Student: The target is flavin reductase from Micromonospora: MSALVERLLSPPVNPGGRHQPARPSWDCQVCAGPWPCPAGRTELHGTFAGDKVGLSMHMGVVLHLAVHEISPDVDGQLFGRFVTWTR

The starting minibinder is: MIDKIIKIIKDLIEYAKKQFRKRKKILSKSKKKSKKRDKILEMLELYLEWVEEDADEVIKGKDPKKAKKFILYLKLFLQLMKIFFKYLLKLSKK

The predicted pose of the binder on its target:
Amino acid sequence: MSALVERLLSPPVNPGGRHQPARPSWDCQVCAGPWPCPAGRTELHGTFAGDKVGLSMHMGVVLHLAVHEISPDVDGQLFGRFVTWTR
Amino acid sequence: MIDKIIKIIKDLIEYAKKQFRKRKKILSKSKKKSKKRDKILEMLELYLEWVEEDADEVIKGKDPKKAKKFILYLKLFLQLMKIFFKYLLKLSKK
């Protein structure tokens, strides 16, 4: 785990949210589908409340964690899953 | 002090753009095309564009704490770019 990730991210990966990812699968503990789930995305938007840069930075850091734990990117969709929806 | 931090952000952005072009050029030497490779590359190009926009916002905001945090994020972004380009090269070699 990179020291940069430790400095930029503190547990939990969905701060203030109920919809947290299980690790190492990164499936939502509540919805059982891929995290961030729709509800998790809503929670994150609320937590970062118009701080688009902050949200995107946060999710980029989370992607850095996930890329080391999720099996080879079968669909090439990890960027879209973690980051694109923050825009 | 904020001027120093802003310069570091600008230097890191230029470095990231240079590295992106260099790695893209290496990737273009492969004849093998893949829907998956092309989509990942498109998403990386979009991500870099957003990082540049975010850097501009951070620079305009002139908040030293936020700007220092963004420097750390840029360093992490560079690592992430390397990871995805390594994967793109594996897809091209098959």

Tutor: All structures and effects on binding here are computed predictions, not laboratory measurements.

Student: What does L76F do?

Tutor: It is predicted to impair binding, so Leu76 stays. That leucine, on the binder's third helix, nestles against the target's Leu4, Val5, Val61 and His64. The variant has no reliable placement; perhaps a rigid ring fits poorly there.

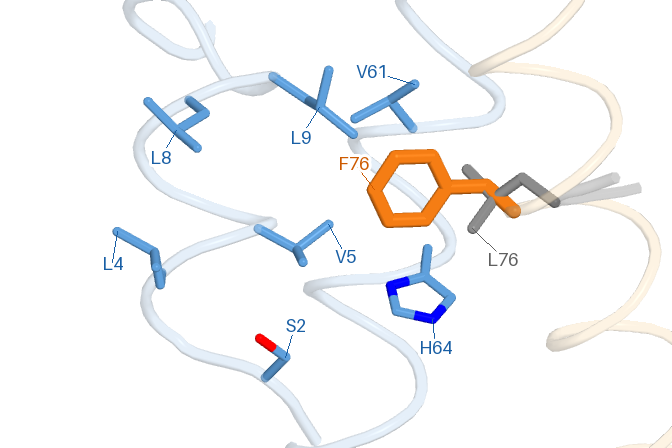
L76F near target Leu4, Val61 and His64, with the old side chain gray, the new orange and target residues blue. Only one of the repeated predictions is pictured each time, with dashes for its possible hydrogen bonds; the text follows the consensus of the predictions, so the two can differ.

Student: And Y47L, on the second helix?

Tutor: It underperforms badly in silico. Tyr47 lies against the target's Phe79 and Val83. With leucine the binding arrangement becomes uncertain, suggesting that this greasy patch needs the ring's reach.

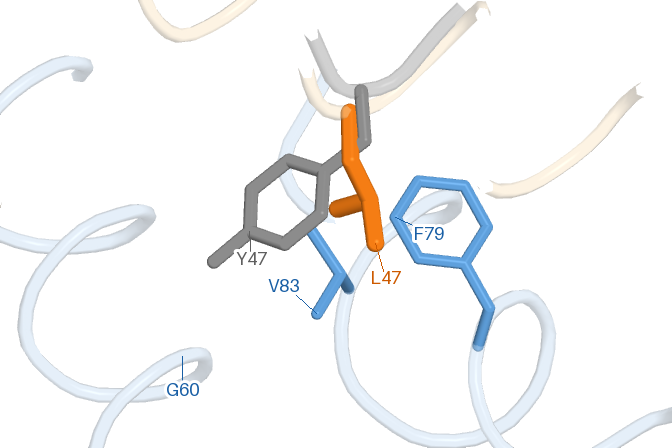
Y47L laid onto the earlier design's pose, near target Phe79 and Val83.

Student: What about M43Q/K75R/L76Y together?

Tutor: The trio is predicted to destabilize the complex. Met43 contacts the target's Phe79, Lys75 grazes its Leu4, and Leu76 occupies the site we just discussed. No dependable pose emerges, and no single change can be blamed.

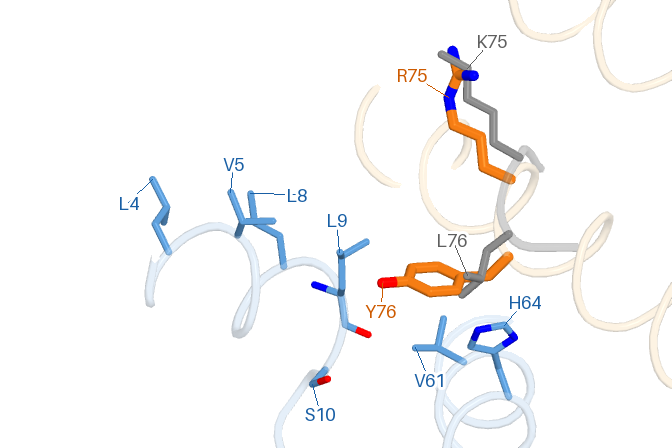
L76Y and K75R near target Leu4, Val5 and His64.

Student: How does L76D fare?

Tutor: It is predicted to improve binding greatly and becomes the working design. Aspartate gives up leucine's hydrophobic contacts but hydrogen-bonds to the target's His64, replacing binder Gln79 in that role. Binder Lys69 and Phe84 also reach target Met57 and Val67, respectively, so resettling of the helix may contribute.

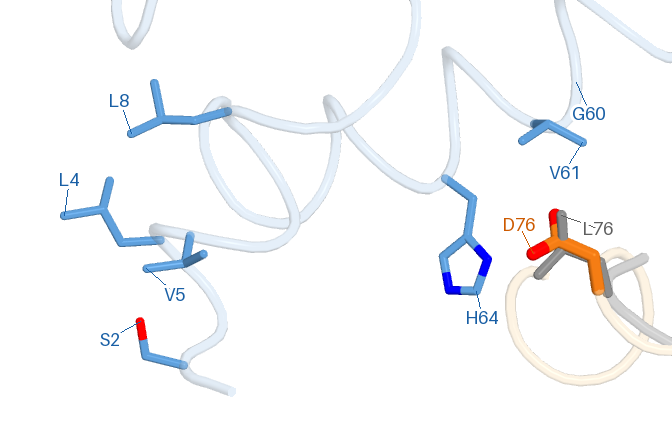
L76D near target Val61 and His64.

Student: Then L80A?

Tutor: That is predicted to destabilize the complex severely. Leu80 covers the target's Leu63, His64 and Val67. Alanine probably leaves a gap, and the binder finds no convincing position.

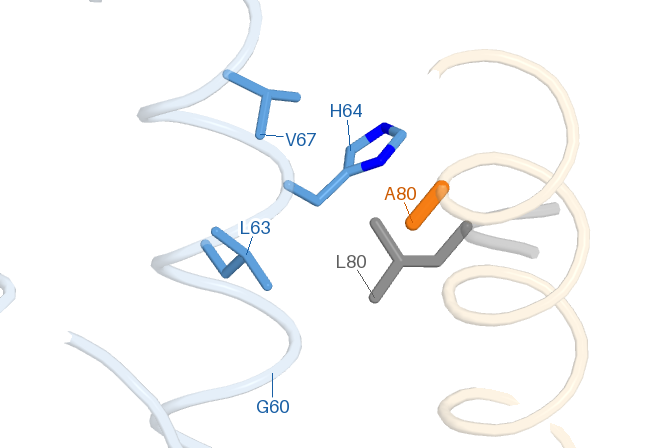
L80A near target Leu63, His64 and Val67.

Student: What comes of Y73F/D76L/Q79E?

Tutor: It outperforms the working design in silico and replaces it. Phe73 keeps tyrosine's contact with target Met57 and adds Gly60. Leu76 regains its hydrophobic neighbors, while Glu79 takes over the hydrogen bond to target His64. The combination may offer both packing and polar pairing, but the credit can't be divided.

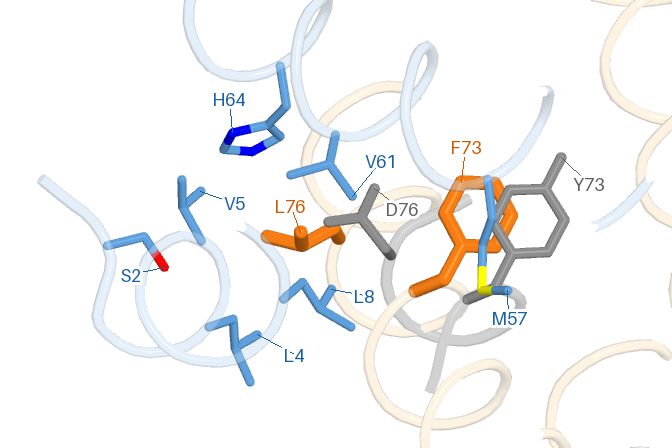
D76L and Y73F near target Leu4, Met57 and His64.

Student: What does L44V do?

Tutor: Predicted binding is essentially unchanged, so Leu44 stays. Valine loses the contact with target Phe79, but binder Trp50 picks one up, possibly compensating.

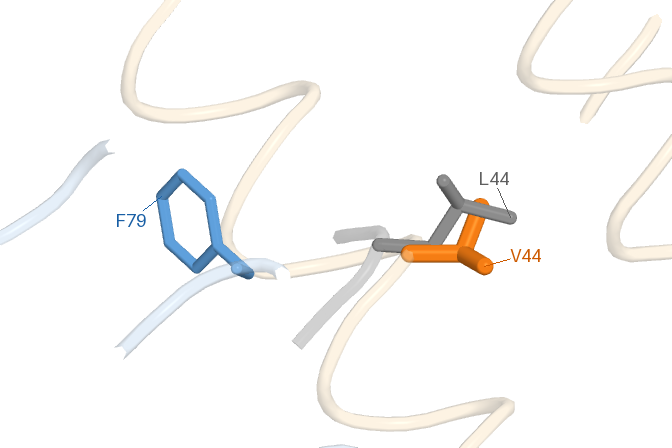
L44V near target Phe79.

Student: And V58T?

Tutor: It is predicted to impair binding sharply, leaving no trustworthy pose. Val58 only brushes the target's Val53, so the contacts don't explain this. A hydroxyl might disturb the binder's own packing.

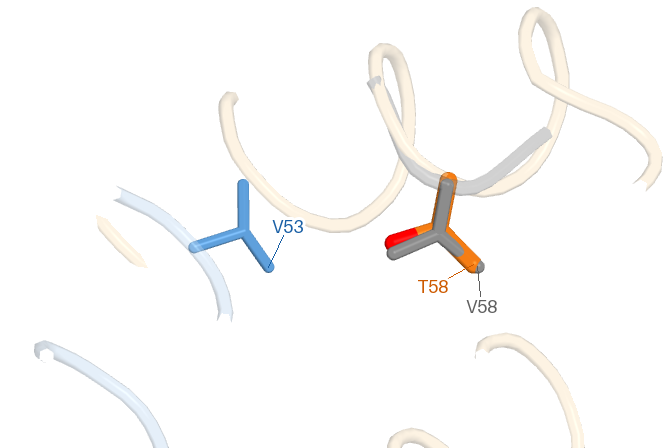
V58T laid onto the earlier design's pose, near target Val53.

Student: How about F84M?

Tutor: It performs about equally in silico and isn't kept. Phe84 touches the target's Val67, Pro72 and Phe79, whereas methionine just skims Val67. Those ring contacts seem dispensable here.

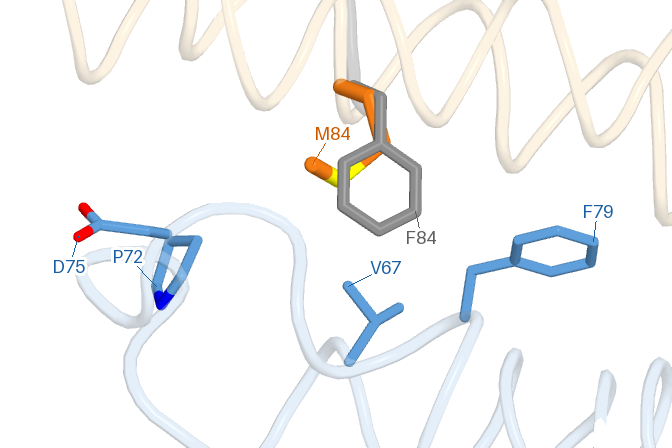
F84M near target Val67, Pro72 and Phe79.

Student: What happens with L80F?

Tutor: It is predicted to stabilize the complex and joins the working design. Leucine touches target Leu63 and His64, the ring only Leu63, and binder Glu79 loses its hydrogen bond. However, binder Lys36, Lys39 and Met43 gain contacts along target Val74 to Gly76. The added bulk may seat the second helix more favorably.

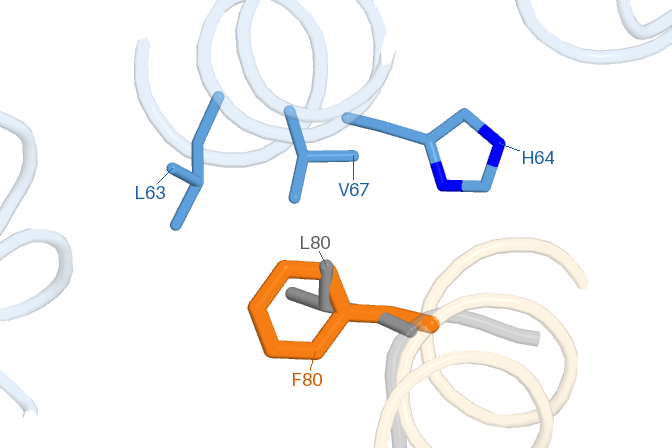
L80F near target Leu63, His64 and Val67.

Student: And the round with W50M?

Tutor: A large loss of binding is predicted. Trp50 spreads across the target's Phe79, Val83, Thr84 and Arg87, hydrogen-bonding to Ser56 and, through a backbone contact, Arg87. Methionine keeps much of the packing but loses Thr84 and the hydrogen bonds. Tryptophan's broad ring and its NH donor probably both matter.

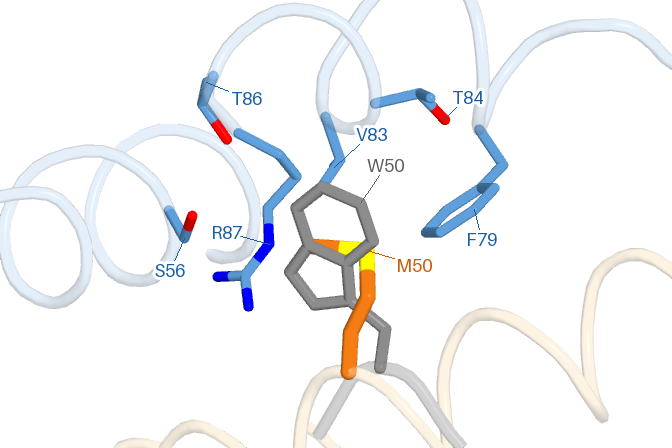
W50M near target Ser56, Phe79 and Arg87.

Student: What about F73I?

Tutor: It underperforms by a wide margin in silico. Phe73 rests on target Met57 and Gly60, while isoleucine reaches only Met57. Glycine has no side chain, so it leaves a shallow surface that a flat ring may cover best.

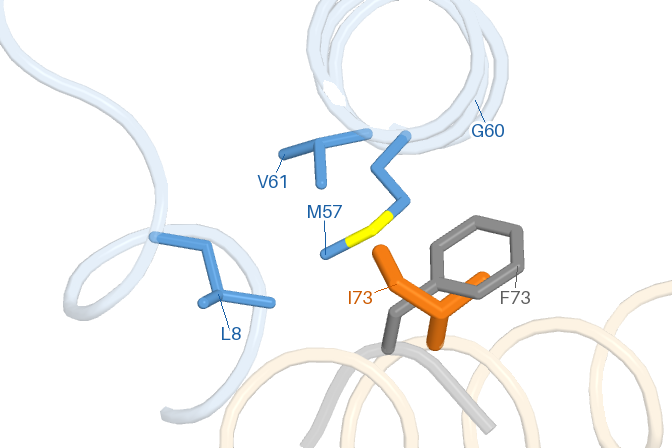
F73I near target Met57 and Gly60.

Student: And F73L, at the same position?

Tutor: That is also predicted to impair binding heavily, this time without a credible pose. Hydrophobicity alone apparently can't replace the ring over target Met57 and Gly60.

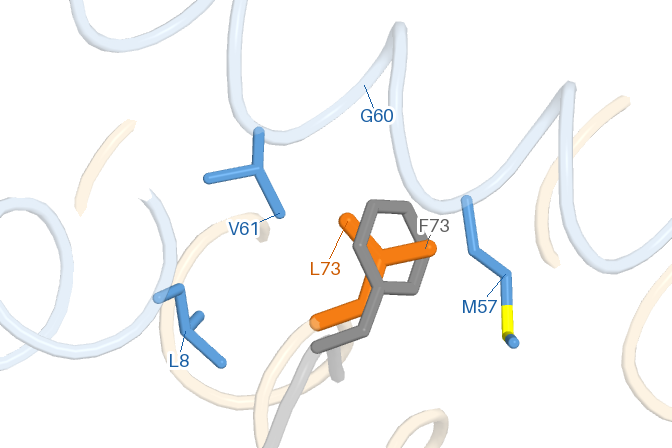
F73L near target Met57 and Gly60.

Student: What does I40V do?

Tutor: The complex is predicted to be about as stable, and Ile40 stays. Isoleucine contacts target Asp73, while the shorter valine merely grazes Val74 and Gly76. Binder Lys36 forms a salt bridge to Asp73, perhaps offsetting the loss.

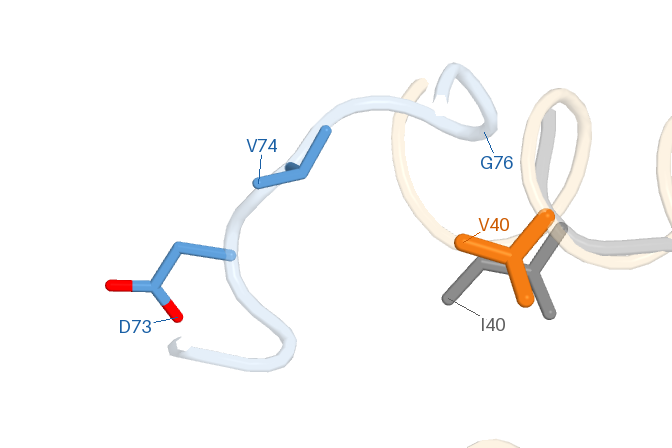
I40V near target Asp73, Val74 and Gly76.

Student: How does D54N fare?

Tutor: It is predicted to destabilize the complex markedly. Asp54 touches target Val53, hydrogen-bonds to Ser56 and forms a salt bridge with Arg87. Asparagine, similar in size but neutral, loses those bonds, and binder Trp50 loses some contacts too. That points to the negative charge.

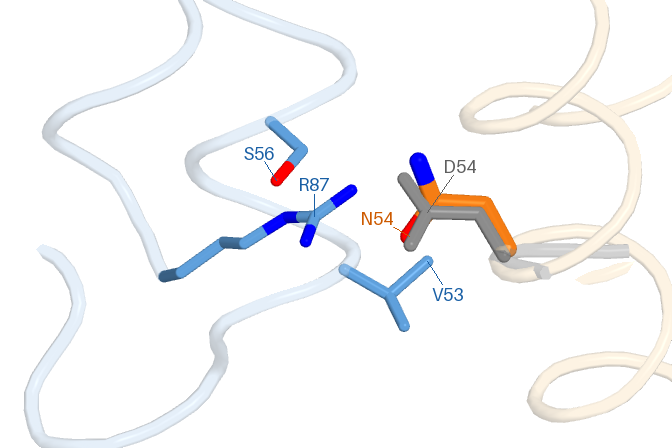
D54N near target Val53, Ser56 and Arg87.

Student: What about Y87R on the binder?

Tutor: Binding is predicted to improve, and the change is carried forward. Tyrosine leans on target Pro72. Arginine instead forms a salt bridge with target Asp75 and hydrogen-bonds to the backbone of Val67, while binder Lys36 pairs with target Asp73. Positive charge appears to suit this acidic stretch.

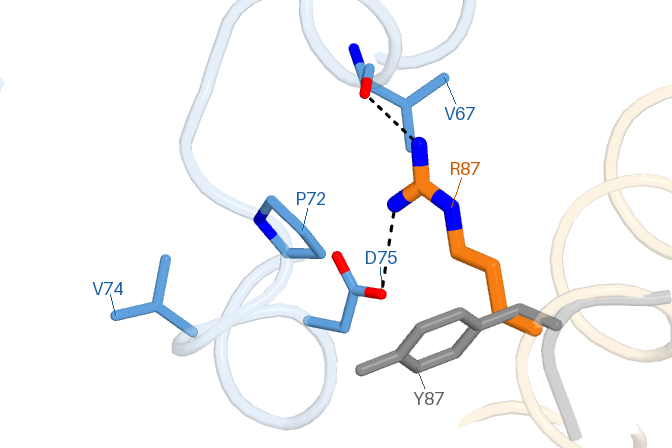
Y87R near target Val67, Pro72 and Asp75.

Student: And K75R alone?

Tutor: It makes no appreciable difference in silico, so Lys75 stays. Both side chains are positive and scarcely reach target Leu4.

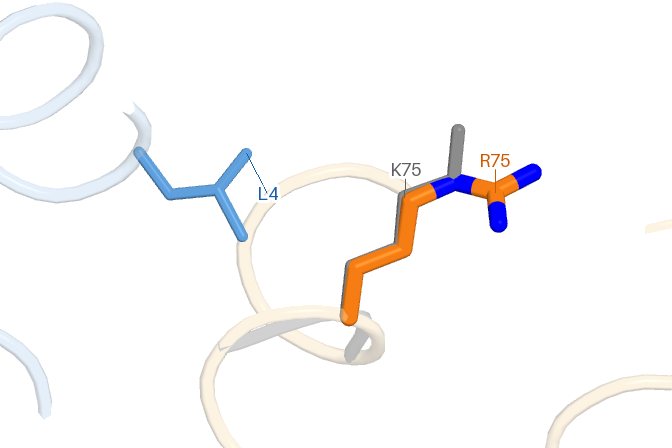
K75R near target Leu4.

Student: What comes of Y47A/K66F/L76F?

Tutor: Together they underperform substantially in silico. Ala47 keeps target Phe79 but loses Val83. Phe66 trades lysine's salt bridge with target Asp51 for added packing on Gly54 and Met57. Phe76 swaps target Val5 for Leu8. Earlier rounds cast suspicion on positions 47 and 76, but this one can't separate the causes.

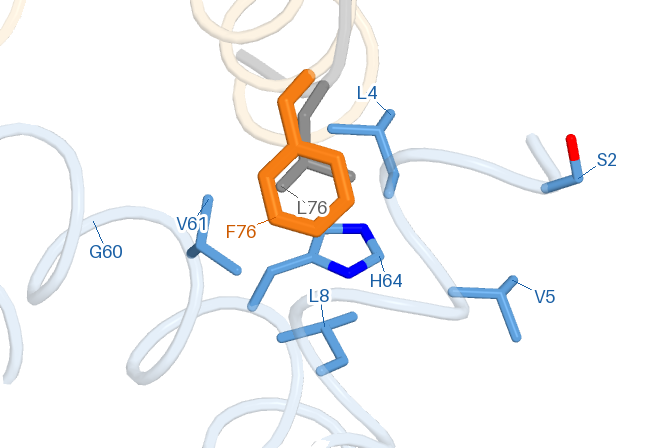
L76F near target Leu4, Val5, Leu8 and His64.

Student: How about F80Q?

Tutor: Predicted binding holds roughly level, and Phe80 stays. The ring now lies on target Leu63 and His64; glutamine keeps His64 and hydrogen-bonds to the backbone of Gly60. Considering alanine's result, this position seems to need reach more than strict hydrophobicity.

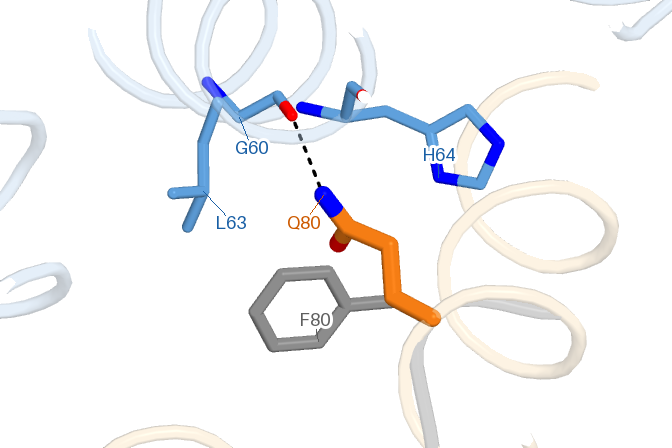
F80Q near target Gly60, Leu63 and His64.

Student: Which design comes out best overall?

Tutor: The one carrying Y73F/Q79E/L80F/Y87R, which far outperforms the start in silico and has a confidently predicted interface: MIDKIIKIIKDLIEYAKKQFRKRKKILSKSKKKSKKRDKILEMLELYLEWVEEDADEVIKGKDPKKAKKFILFLKLFLEFMKIFFKRLLKLSKK

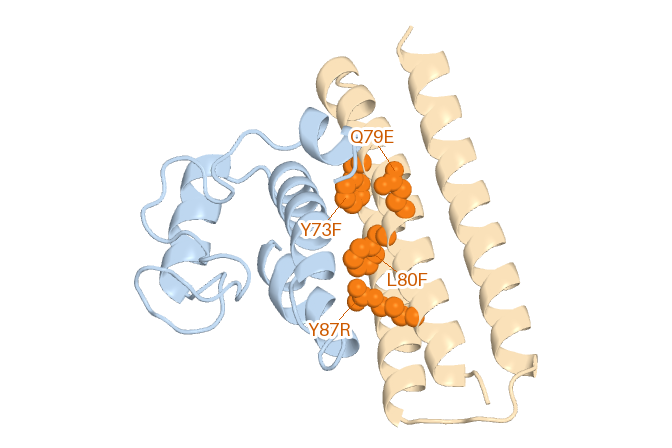
The final complex, with the target pale blue, the binder pale orange and side chains that differ from the start as orange spheres.

Student: So what does this target want from a binder?

Tutor: On the binder's second helix, the predictions favor aromatic Tyr47 and Trp50 over the target's Phe79 and Val83, with negatively charged Asp54 facing its Ser56 and Arg87.

On the third helix, they favor a ring at 73 over target Met57 and Gly60, a sizable side chain at 80, phenylalanine or glutamine, and arginine at 87 beside target Asp75. Position 76, by target His64, takes leucine in the best design, though aspartate is predicted to do much better than leucine in the starting one.

They argue against rings at 76, aliphatic replacements at 47, 50 or 73, alanine at 80, removing the charge at 54, and threonine at 58. Binder positions 40, 44, 75 and 84 tolerate the conservative changes tried.